The binder covers a largely helical surface of a putative bacterial peroxiredoxin: two helical stretches and the loop-rich segment leading into the second. Acidic side chains mix here with aromatic and aliphatic ones.

Target sequence: MAKFLFVLSRGLEDPTRATRCMQLAHIARQEGHEVSIFLVDDGVVFAKKGMAENVVAPTGDEMNTYMDFLVQGKVPFYV

Starting antibody Fv: VH: EVQLVQSGAEVKKPGESLKISCKGSGYTFTKSNIHWVRQAPGQRLEWMGSINAGNGYPAYNQKFKDRFVFSLDTSVSTAYLQISSLKAEDTAVYYCARLGSARRHYWGQGTTVTVSS VL: DIQMTQSPSSVSASVGDRVTITCSASQGIHGLLNWYQQKPGKAPKLLIYHANYLKSGVPSRFSGSGSGTDFTLTISSLQPEDFATYYCQYNYAGAKTFGGGTKLEIK

Predicted complex (target, then binder):
């Protein structure tokens, strides 16, 4: 078991990085690691309720697919 | 009330084209990702791909990257699936859907397409 | 490329029975698994998301379990309205893959 801090510095302008950050955090948590999220710079926009609602990477991958897991699992989000 | 309403059933001959519509209402259409799902008679559901209603960018399942085109008209909150050079194997029910979080999970009623000679 | 194997392909059971349907993935899918109910002529209806979370409005007799590659949908006490086909569906990296379905027939 390891402890990971995932840092997201991009906001609505970069749906790929935002989605990937949440995907990797979710996968690490599912593998039994302790996970927390740090929102910095443009990423702080996601601290506001609903801001991830329509974040979709060009591949069609949706940020909320992973973020919903993290929120339901009470993963800490720091700003 | 959120609704996805699809165009009516189609009967077509091989080689023809068709365009299925999916009109969204009860929510901000441009804040959605519209998915297309096919179900041939007696077969399982098949995900065809999606289109981001906010920017118009589609993502296709590799199986459906030929002859199938997703498009939008955001002025009327409508997504389209266009199928060209129809084959008998295209006979199916075609669904549009929002497949986001559980609270944003909605399906159209389906459009039955029959392709026969 | 992840394969989803759903079993059984069909099951016949009586009202009040406990029914179990399984779905296996060719590799770990990190709990990114939904269960759908589909009645004839109708669009699929989401029952379970994130492997074991019950969608609002779905009866509590439905439950989901599993992790890694193996997942289960359970109906604890079958009702007449549960006659339907059930699909598992994996959701990863934007891709959606449906299992082959299980047709539940009520005696």
């Amino acid at each position: 078991m390891a402890k990971f801090l995932f840092v997201l510095s991009r906001g609505l302008e970069d749906p790929t990085r935002a989605t990937r950050c949440m995907q990797l955090a979710h996968i690490a948590r599912q593998e039994g690691h302790e996970v927390s999220i740090f929102l910095v710079d443009d990423g702080v926009v996601f601290a506001k309720k609903g801001m991830a609602e329509n974040v979709v990477a060009p591949t069609g991958d949706e940020m909320n697919t992973y973020m919903d897991f993290l929120v339901q699992g009470k993963v800490p989000f720091y700003v | 009330e959120v609704q996805l309403v699809q165009s009516g059933a189609e009967v077509k001959k091989p080689g023809e084209s068709l365009k299925i519509s999916c009109k969204g209402s009860g929510y901000t259409f441009t804040k959605s990702n519209i998915h297309w799902v096919r179900q041939a008679p007696g077969q399982r559901l098949e995900w065809m791909g999606s289109i981001n209603a906010g920017n118009g960018y589609p993502a296709y399942n590799q199986k459906f990257k030929d002859r199938f085109v997703f498009s939008l008209d955001t002025s009327v909150s409508t997504a389209y699936l266009q199928i060209s050079s129809l084959k008998a194997e295209d006979t199916a029910v075609y669904y549009c859907a929002r497949l986001g979080s559980a609270r944003r999970h909605y399906w159209g009623q389906g459009t039955t397409v029959t392709v026969s000679s | 490329d992840i394969q989803m194997t759903q079993s059984p392909s069909s099951v016949s059971a009586s009202v009040g029975d406990r029914v179990t349907i399984t779905c296996s993935a060719s590799q770990g899918i990190h709990g990114l698994l939904n269960w759908y109910q589909q009645k004839p002529g109708k669009a699929p209806k989401l029952l379970i998301y994130h492997a074991n979370y019950l969608k609002s409005g779905v009866p509590s007799r439905f439950s989901g379990s599993g992790s890694g590659t193996d997942f289960t949908l359970t109906i604890s006490s079958l009702q007449p309205e549960d006659f339907a086909t059930y699909y598992c569906q994996y959701n990863y990296a934007g891709a959606k893959t449906f299992g082959g379905g299980t047709k539940l027939e009520i005696k």

Numbering is sequential along each chain, not by an antibody scheme. Binder residues carry VH or VL, and unlabelled residues are the target's. All structures and binding outcomes here are computed, not measured. Each mutant is compared with the parent, the best design up to that point.

## Mutant 1

VL Leu32→Gln replaces a CDR-L1 leucine that rests against target His26 and Tyr66. The model predicts greatly impaired binding and cannot place the mutant reliably. A polar amide is probably a poor substitute for a hydrocarbon beside these rings. The parent stays.

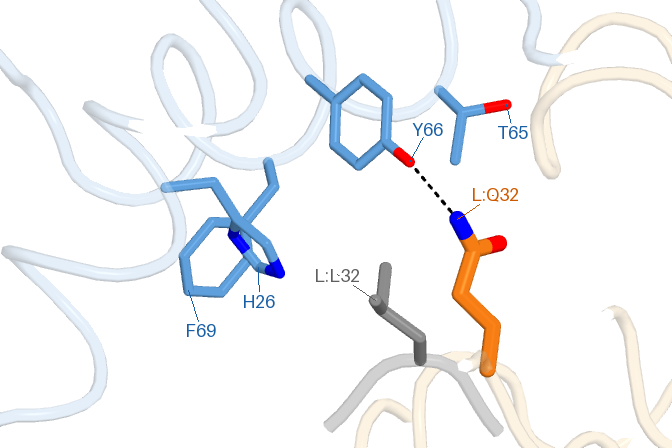
VL Leu32→Gln near His26, Thr65, Tyr66 and Phe69, with the old side chain gray, the new one orange and target residues blue. Each close-up shows one of several predicted models, with close polar atoms joined by dashes; the description keeps to bonds found in a majority of the models.

## Mutant 2

VL Leu32→Ile changes the same leucine, alongside VH Ser101→Tyr in CDR-H3, where serine grazes Asp68. The mutant is predicted to bind about as well as the parent, which is kept. VL Ile32 holds His26 but loses Tyr66, and VH Tyr101 finds no lasting partner. Staying aliphatic may explain why isoleucine is tolerated.

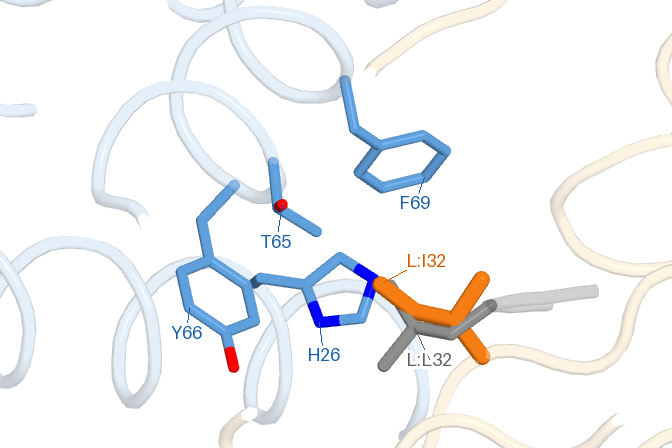
VL Leu32→Ile with target His26, Thr65, Tyr66 and Phe69.

## Mutant 3

VL Leu32→Pro comes with VL Tyr49→Phe, at a framework tyrosine hydrogen-bonded to Gln72, and VH Asn52→Asp, which lies lightly against Asn54 and Val56. Together they hurt predicted binding badly, leaving no trustworthy complex, and are dropped. Proline may distort CDR-L1, phenylalanine lacks the bonding hydroxyl, and aspartate brings negative charge toward an acidic surface. Any could be responsible.

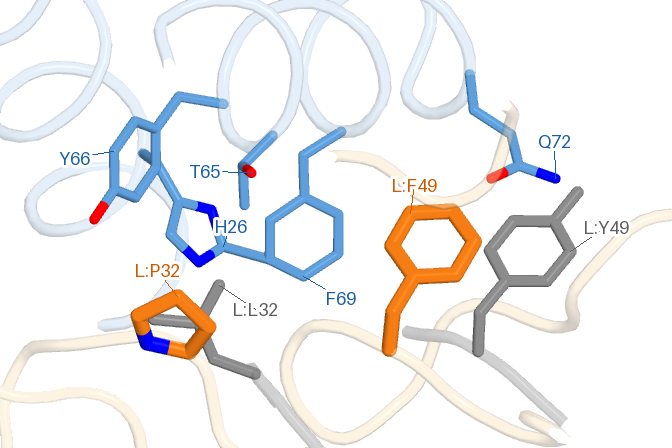
VL Leu32→Pro and VL Tyr49→Phe with target His26, Thr65, Tyr66, Phe69 and Gln72.

## Mutant 4

VH Asn33→Tyr replaces a CDR-H1 residue that touches Val56 and hydrogen-bonds to Glu62. VL His30→Phe replaces one that meets Ile27 and Gln30 and makes a backbone hydrogen bond with His26. Affinity is estimated to be far below the parent's, and neither is kept. The binding geometry is uncertain, but a large ring may not fit where the small VH amide meets Glu62.

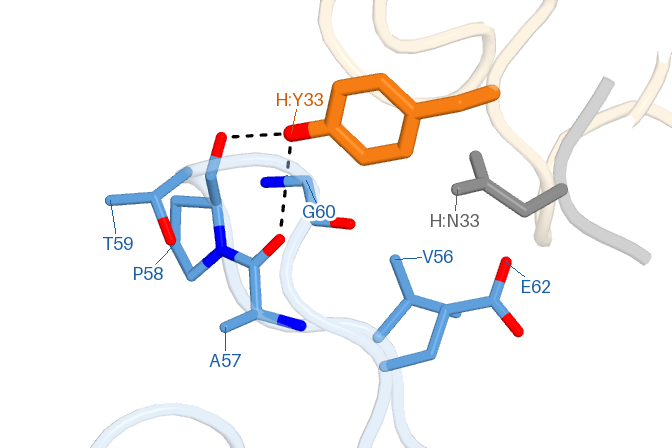
VH Asn33→Tyr beside target Val56 through Gly60 and Glu62.

## Mutant 5

VH Ser32→Pro alters a serine that brushes Asn54, and VH Arg103→Lys a CDR-H3 residue with no persistent contact. The pair is predicted to make the binder more potent, and this becomes the parent. VH Pro32 lies against Asn54 and Val56, and neighbouring VH Lys31 gains a salt bridge to Glu53, although two hydrogen bonds elsewhere disappear. VH Lys103 remains unengaged. Proline may steady CDR-H1, but its share is not isolated.

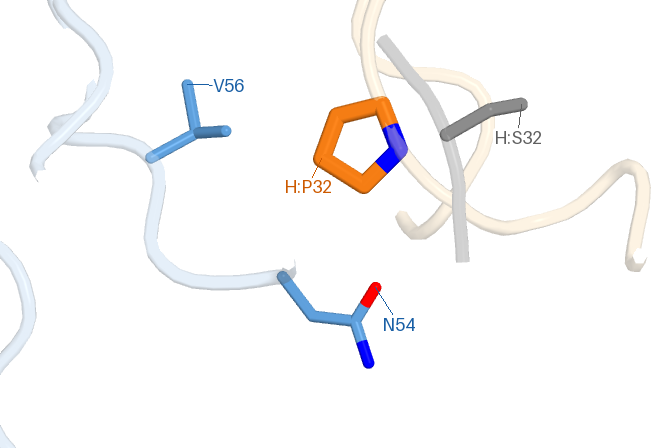
VH Ser32→Pro with target Asn54 and Val56.

## Mutant 6

VL Ala93→His and VL Gly94→Asn sit in CDR-L3. The alanine skims Gln23, Thr59, Asp61 and Tyr66, while the glycine makes a backbone hydrogen bond with Asp61. This mutant is a much weaker binder in the model and is set aside. Both new residues make only marginal contact, the Asp61 bond goes, and VH Pro32 loses its packing. The loop may need small residues to approach closely.

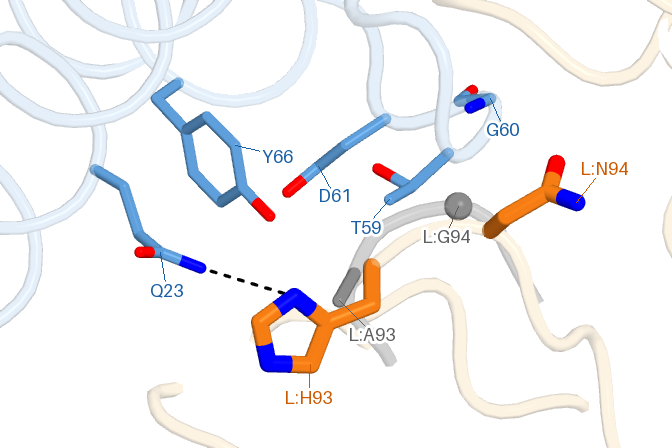
VL Ala93→His and VL Gly94→Asn with target Gln23, Thr59, Gly60, Asp61 and Tyr66.

## Mutant 7

VH Pro32→Gln removes the ring lying against Asn54 and Val56, and VL Tyr53→Asn removes a CDR-L2 ring against Gln72. The model reports impaired binding, so the parent stands. The new amides hydrogen-bond to Asn54 and Gln72 respectively, but the VH Lys31 salt bridge and the bond from VL His50 to Gln72 vanish. Exposed hydrogen bonds compete with water and may not repay these losses.

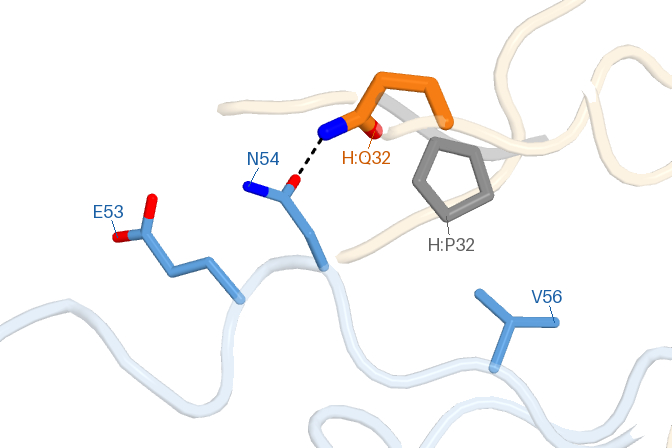
VH Pro32→Gln with target Glu53, Asn54 and Val56.

## Mutant 8

VL His30→Tyr changes the residue contacting His26, Ile27, Gln30 and Glu31. VL His50→Tyr changes one that touches Asp68 and Phe69 and hydrogen-bonds to Gln72. The pair is predicted to make the Fv bind better, and both carry forward. VL Tyr30 keeps the backbone bond with His26 and leans on Ile27, Gln30 and Glu31. VL Tyr50 retains Asp68 and Phe69 but bonds to the Thr65 backbone instead. The larger rings plausibly cover the helices better while still offering a hydrogen-bonding group.

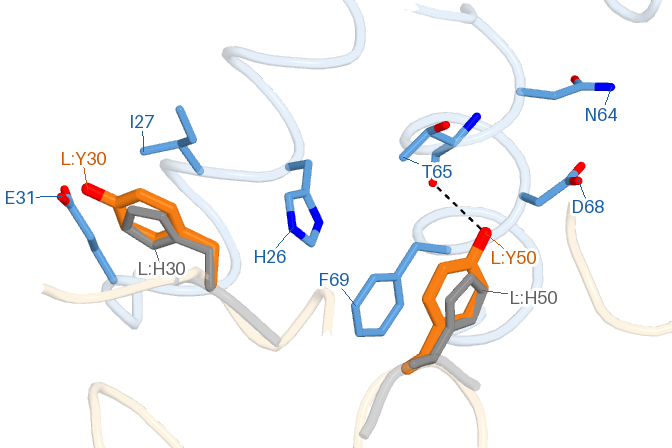
VL His30→Tyr and VL His50→Tyr with target His26, Ile27, Glu31, Asn64, Thr65, Asp68 and Phe69.

## Mutant 9

VL Gly31→Phe, VL Tyr49→His and VL Ala93→Lys replace three residues with only glancing contacts: to Gln30 and Phe69, to Gln72, and to Gln23, Asp61 and Tyr66, respectively. The changes severely hurt predicted binding and are discarded. No dependable arrangement emerges. Light contact need not mean spare room, and the bulk added at VL 31 or VL 93 may crowd the interface.

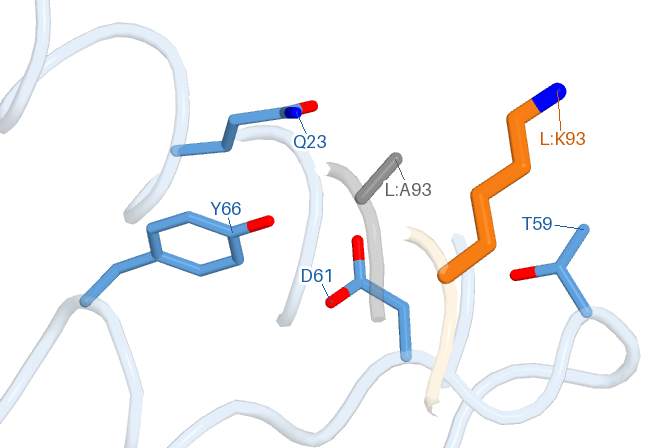
VL Ala93→Lys with target Gln23, Thr59, Asp61 and Tyr66.

## Mutant 10

The same lightly engaged positions receive VL Gly31→Ala, VL Tyr49→Trp and VL Ala93→Leu. Estimated affinity is far lower than the parent's, and none is retained. VL Trp49 reaches Asp68 and Gln72, while the other two remain marginal. VL Leu32 loses Phe69 and VL Tyr50 loses its packing against Asp68, suggesting that the enlarged residues displace useful neighbours.

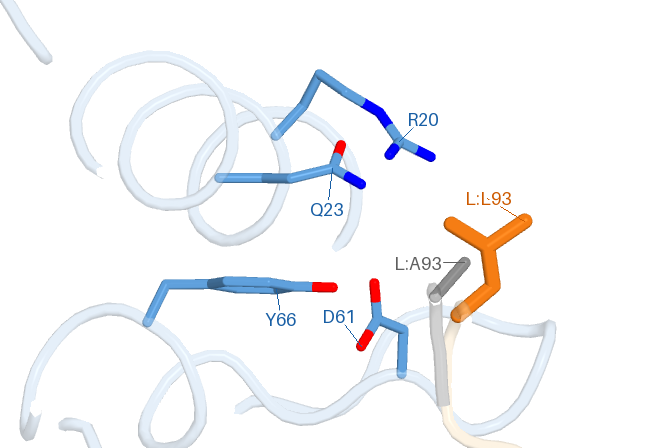
VL Ala93→Leu with target Arg20, Gln23, Asp61 and Tyr66.

## Mutant 11

VL Tyr30→Arg removes the ring spanning Ile27, Gln30 and Glu31. It comes with VL Gly31→Leu and VL Tyr49→Leu, at residues just reaching Gln30 and Phe69, and Gln72, respectively. The trio is predicted to leave the binder far less potent, so the parent remains. The model settles on no credible placement. Lost aromatic surface or crowding at VL 31 could each contribute.

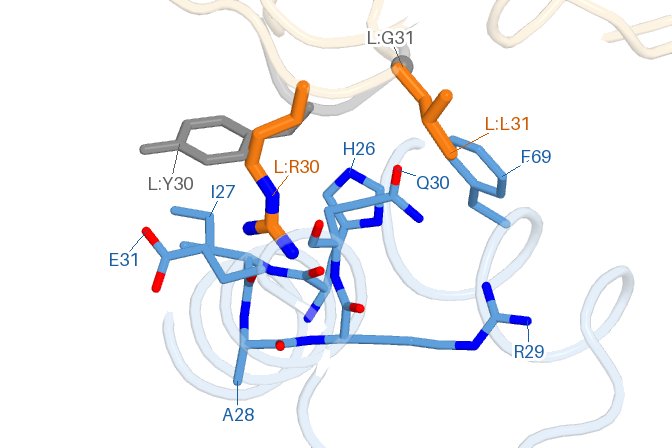
VL Tyr30→Arg and VL Gly31→Leu, superposed on the parent's pose, with target His26 through Glu31 and Phe69.

## Mutant 12

VH Pro32→Ser restores the original residue in place of the proline against Asn54 and Val56. VH Ala59→Tyr enlarges a CDR-H2 residue grazing Thr59 and Gly60, and VH Gly100→Ser alters a CDR-H3 position without a regular partner. The mutant is a stronger predicted binder and becomes the parent. VH Tyr59 settles against Thr59 and Gly60, while VH Ser100 hydrogen-bonds to Glu62 and makes a backbone bond with Asn64. VH Ser32 contributes little contact, but VH Thr30 and VH Asn52 gain bonds to Asn54. Fuller engagement of the target loop probably makes the proline dispensable.

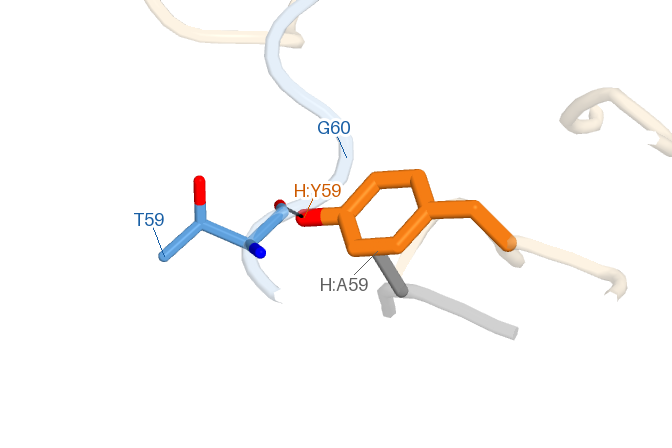
VH Ala59→Tyr with target Thr59 and Gly60.

## Mutant 13

VL Asn91→Thr replaces a CDR-L3 residue hydrogen-bonded to Thr65. The model predicts improved binding, and the replacement carries forward. Threonine only brushes Thr65, and several VL contacts with Tyr66 disappear, while VH Tyr59 gains a bond to the Ala57 backbone. The local contacts do not explain the gain, though the Fv may seat itself differently.

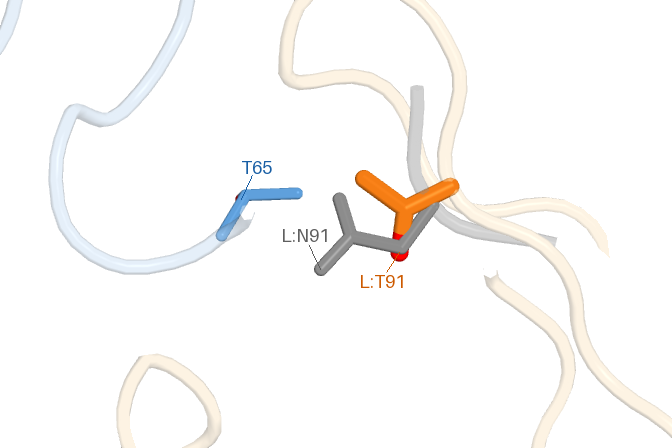
VL Asn91→Thr with target Thr65.

## Mutant 14

VH Tyr59→Trp changes the ring that covers Val56, Pro58, Thr59 and Gly60 and bonds to the Ala57 backbone. VL Tyr50→Leu changes the one that touches Asp68 and Phe69 and bonds to Asp68 and the Thr65 backbone. The Fv is predicted to bind worse, and both are dropped. The new side chains preserve the packing but lose those hydrogen bonds, suggesting that one or both hydroxyls matter.

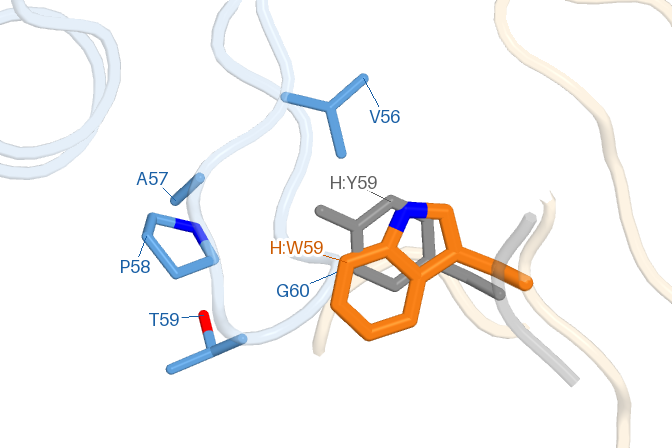
VH Tyr59→Trp with target Val56 through Gly60.

## Mutant 15

VH Tyr59→Leu replaces that same loop-covering ring, alongside VH Thr30→Ser, where threonine makes a backbone bond with Asn54. The changes greatly hurt predicted binding and are not kept. VH Leu59 scarcely reaches Thr59 and Gly60, VH Ser30 disengages, and VH Ser100 loses its Glu62 bond. Leucine probably lacks the reach and flat face this loop suits, though the serine may share the blame.

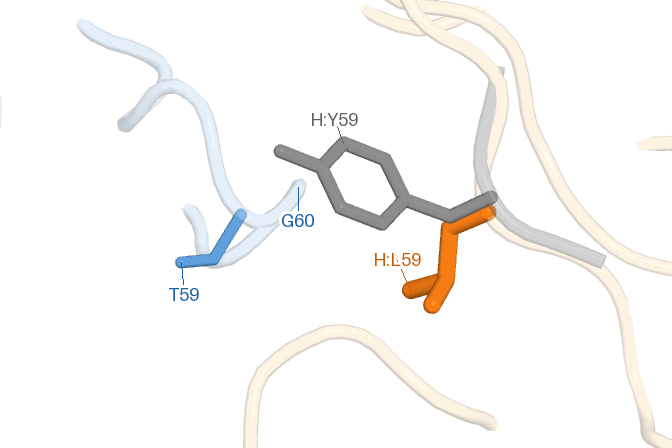
VH Tyr59→Leu with target Thr59 and Gly60, the parent superposed on the mutant's pose.

## What the target wants

The best design is mutant 13, predicted to bind far better than the start, with a confidently modelled interface. It carries VH Ala59→Tyr, Gly100→Ser and Arg103→Lys, and VL His30→Tyr, His50→Tyr and Asn91→Thr.

Final sequence: VH: EVQLVQSGAEVKKPGESLKISCKGSGYTFTKSNIHWVRQAPGQRLEWMGSINAGNGYPYYNQKFKDRFVFSLDTSVSTAYLQISSLKAEDTAVYYCARLSSAKRHYWGQGTTVTVSS VL: DIQMTQSPSSVSASVGDRVTITCSASQGIYGLLNWYQQKPGKAPKLLIYYANYLKSGVPSRFSGSGSGTDFTLTISSLQPEDFATYYCQYTYAGAKTFGGGTKLEIK

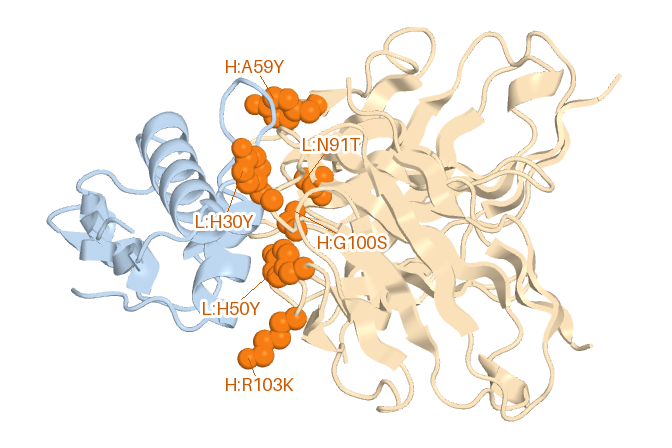
The final complex, with the target pale blue, the binder pale orange and side chains differing from the start as orange spheres.

On the helices, the predictions favor tyrosine at VL 30 against Ile27 and Gln30, an aliphatic VL 32 against His26 and Phe69, and tyrosines at VL 49, 50 and 53 along Asp68, Phe69 and Gln72. Threonine is preferred over asparagine at VL 91.

On the loop, they favor VH Tyr59, which combines broad packing with a bond to the Ala57 backbone. Compact polar residues do the rest: VH Thr30 and Asn52 engage Asn54, and VH Asn33, His35 and Ser100 bond to Glu62. VH Arg98 and Arg104 supply positive charge for Glu53.

The predictions argue against glutamine at VL 32, removing the tyrosine hydroxyls at VH 59 and VL 50, and enlarging VL Gly31, Ala93 or Gly94. Apart from the glutamine, these cautions rest on combined replacements, so they are less certain for any one position.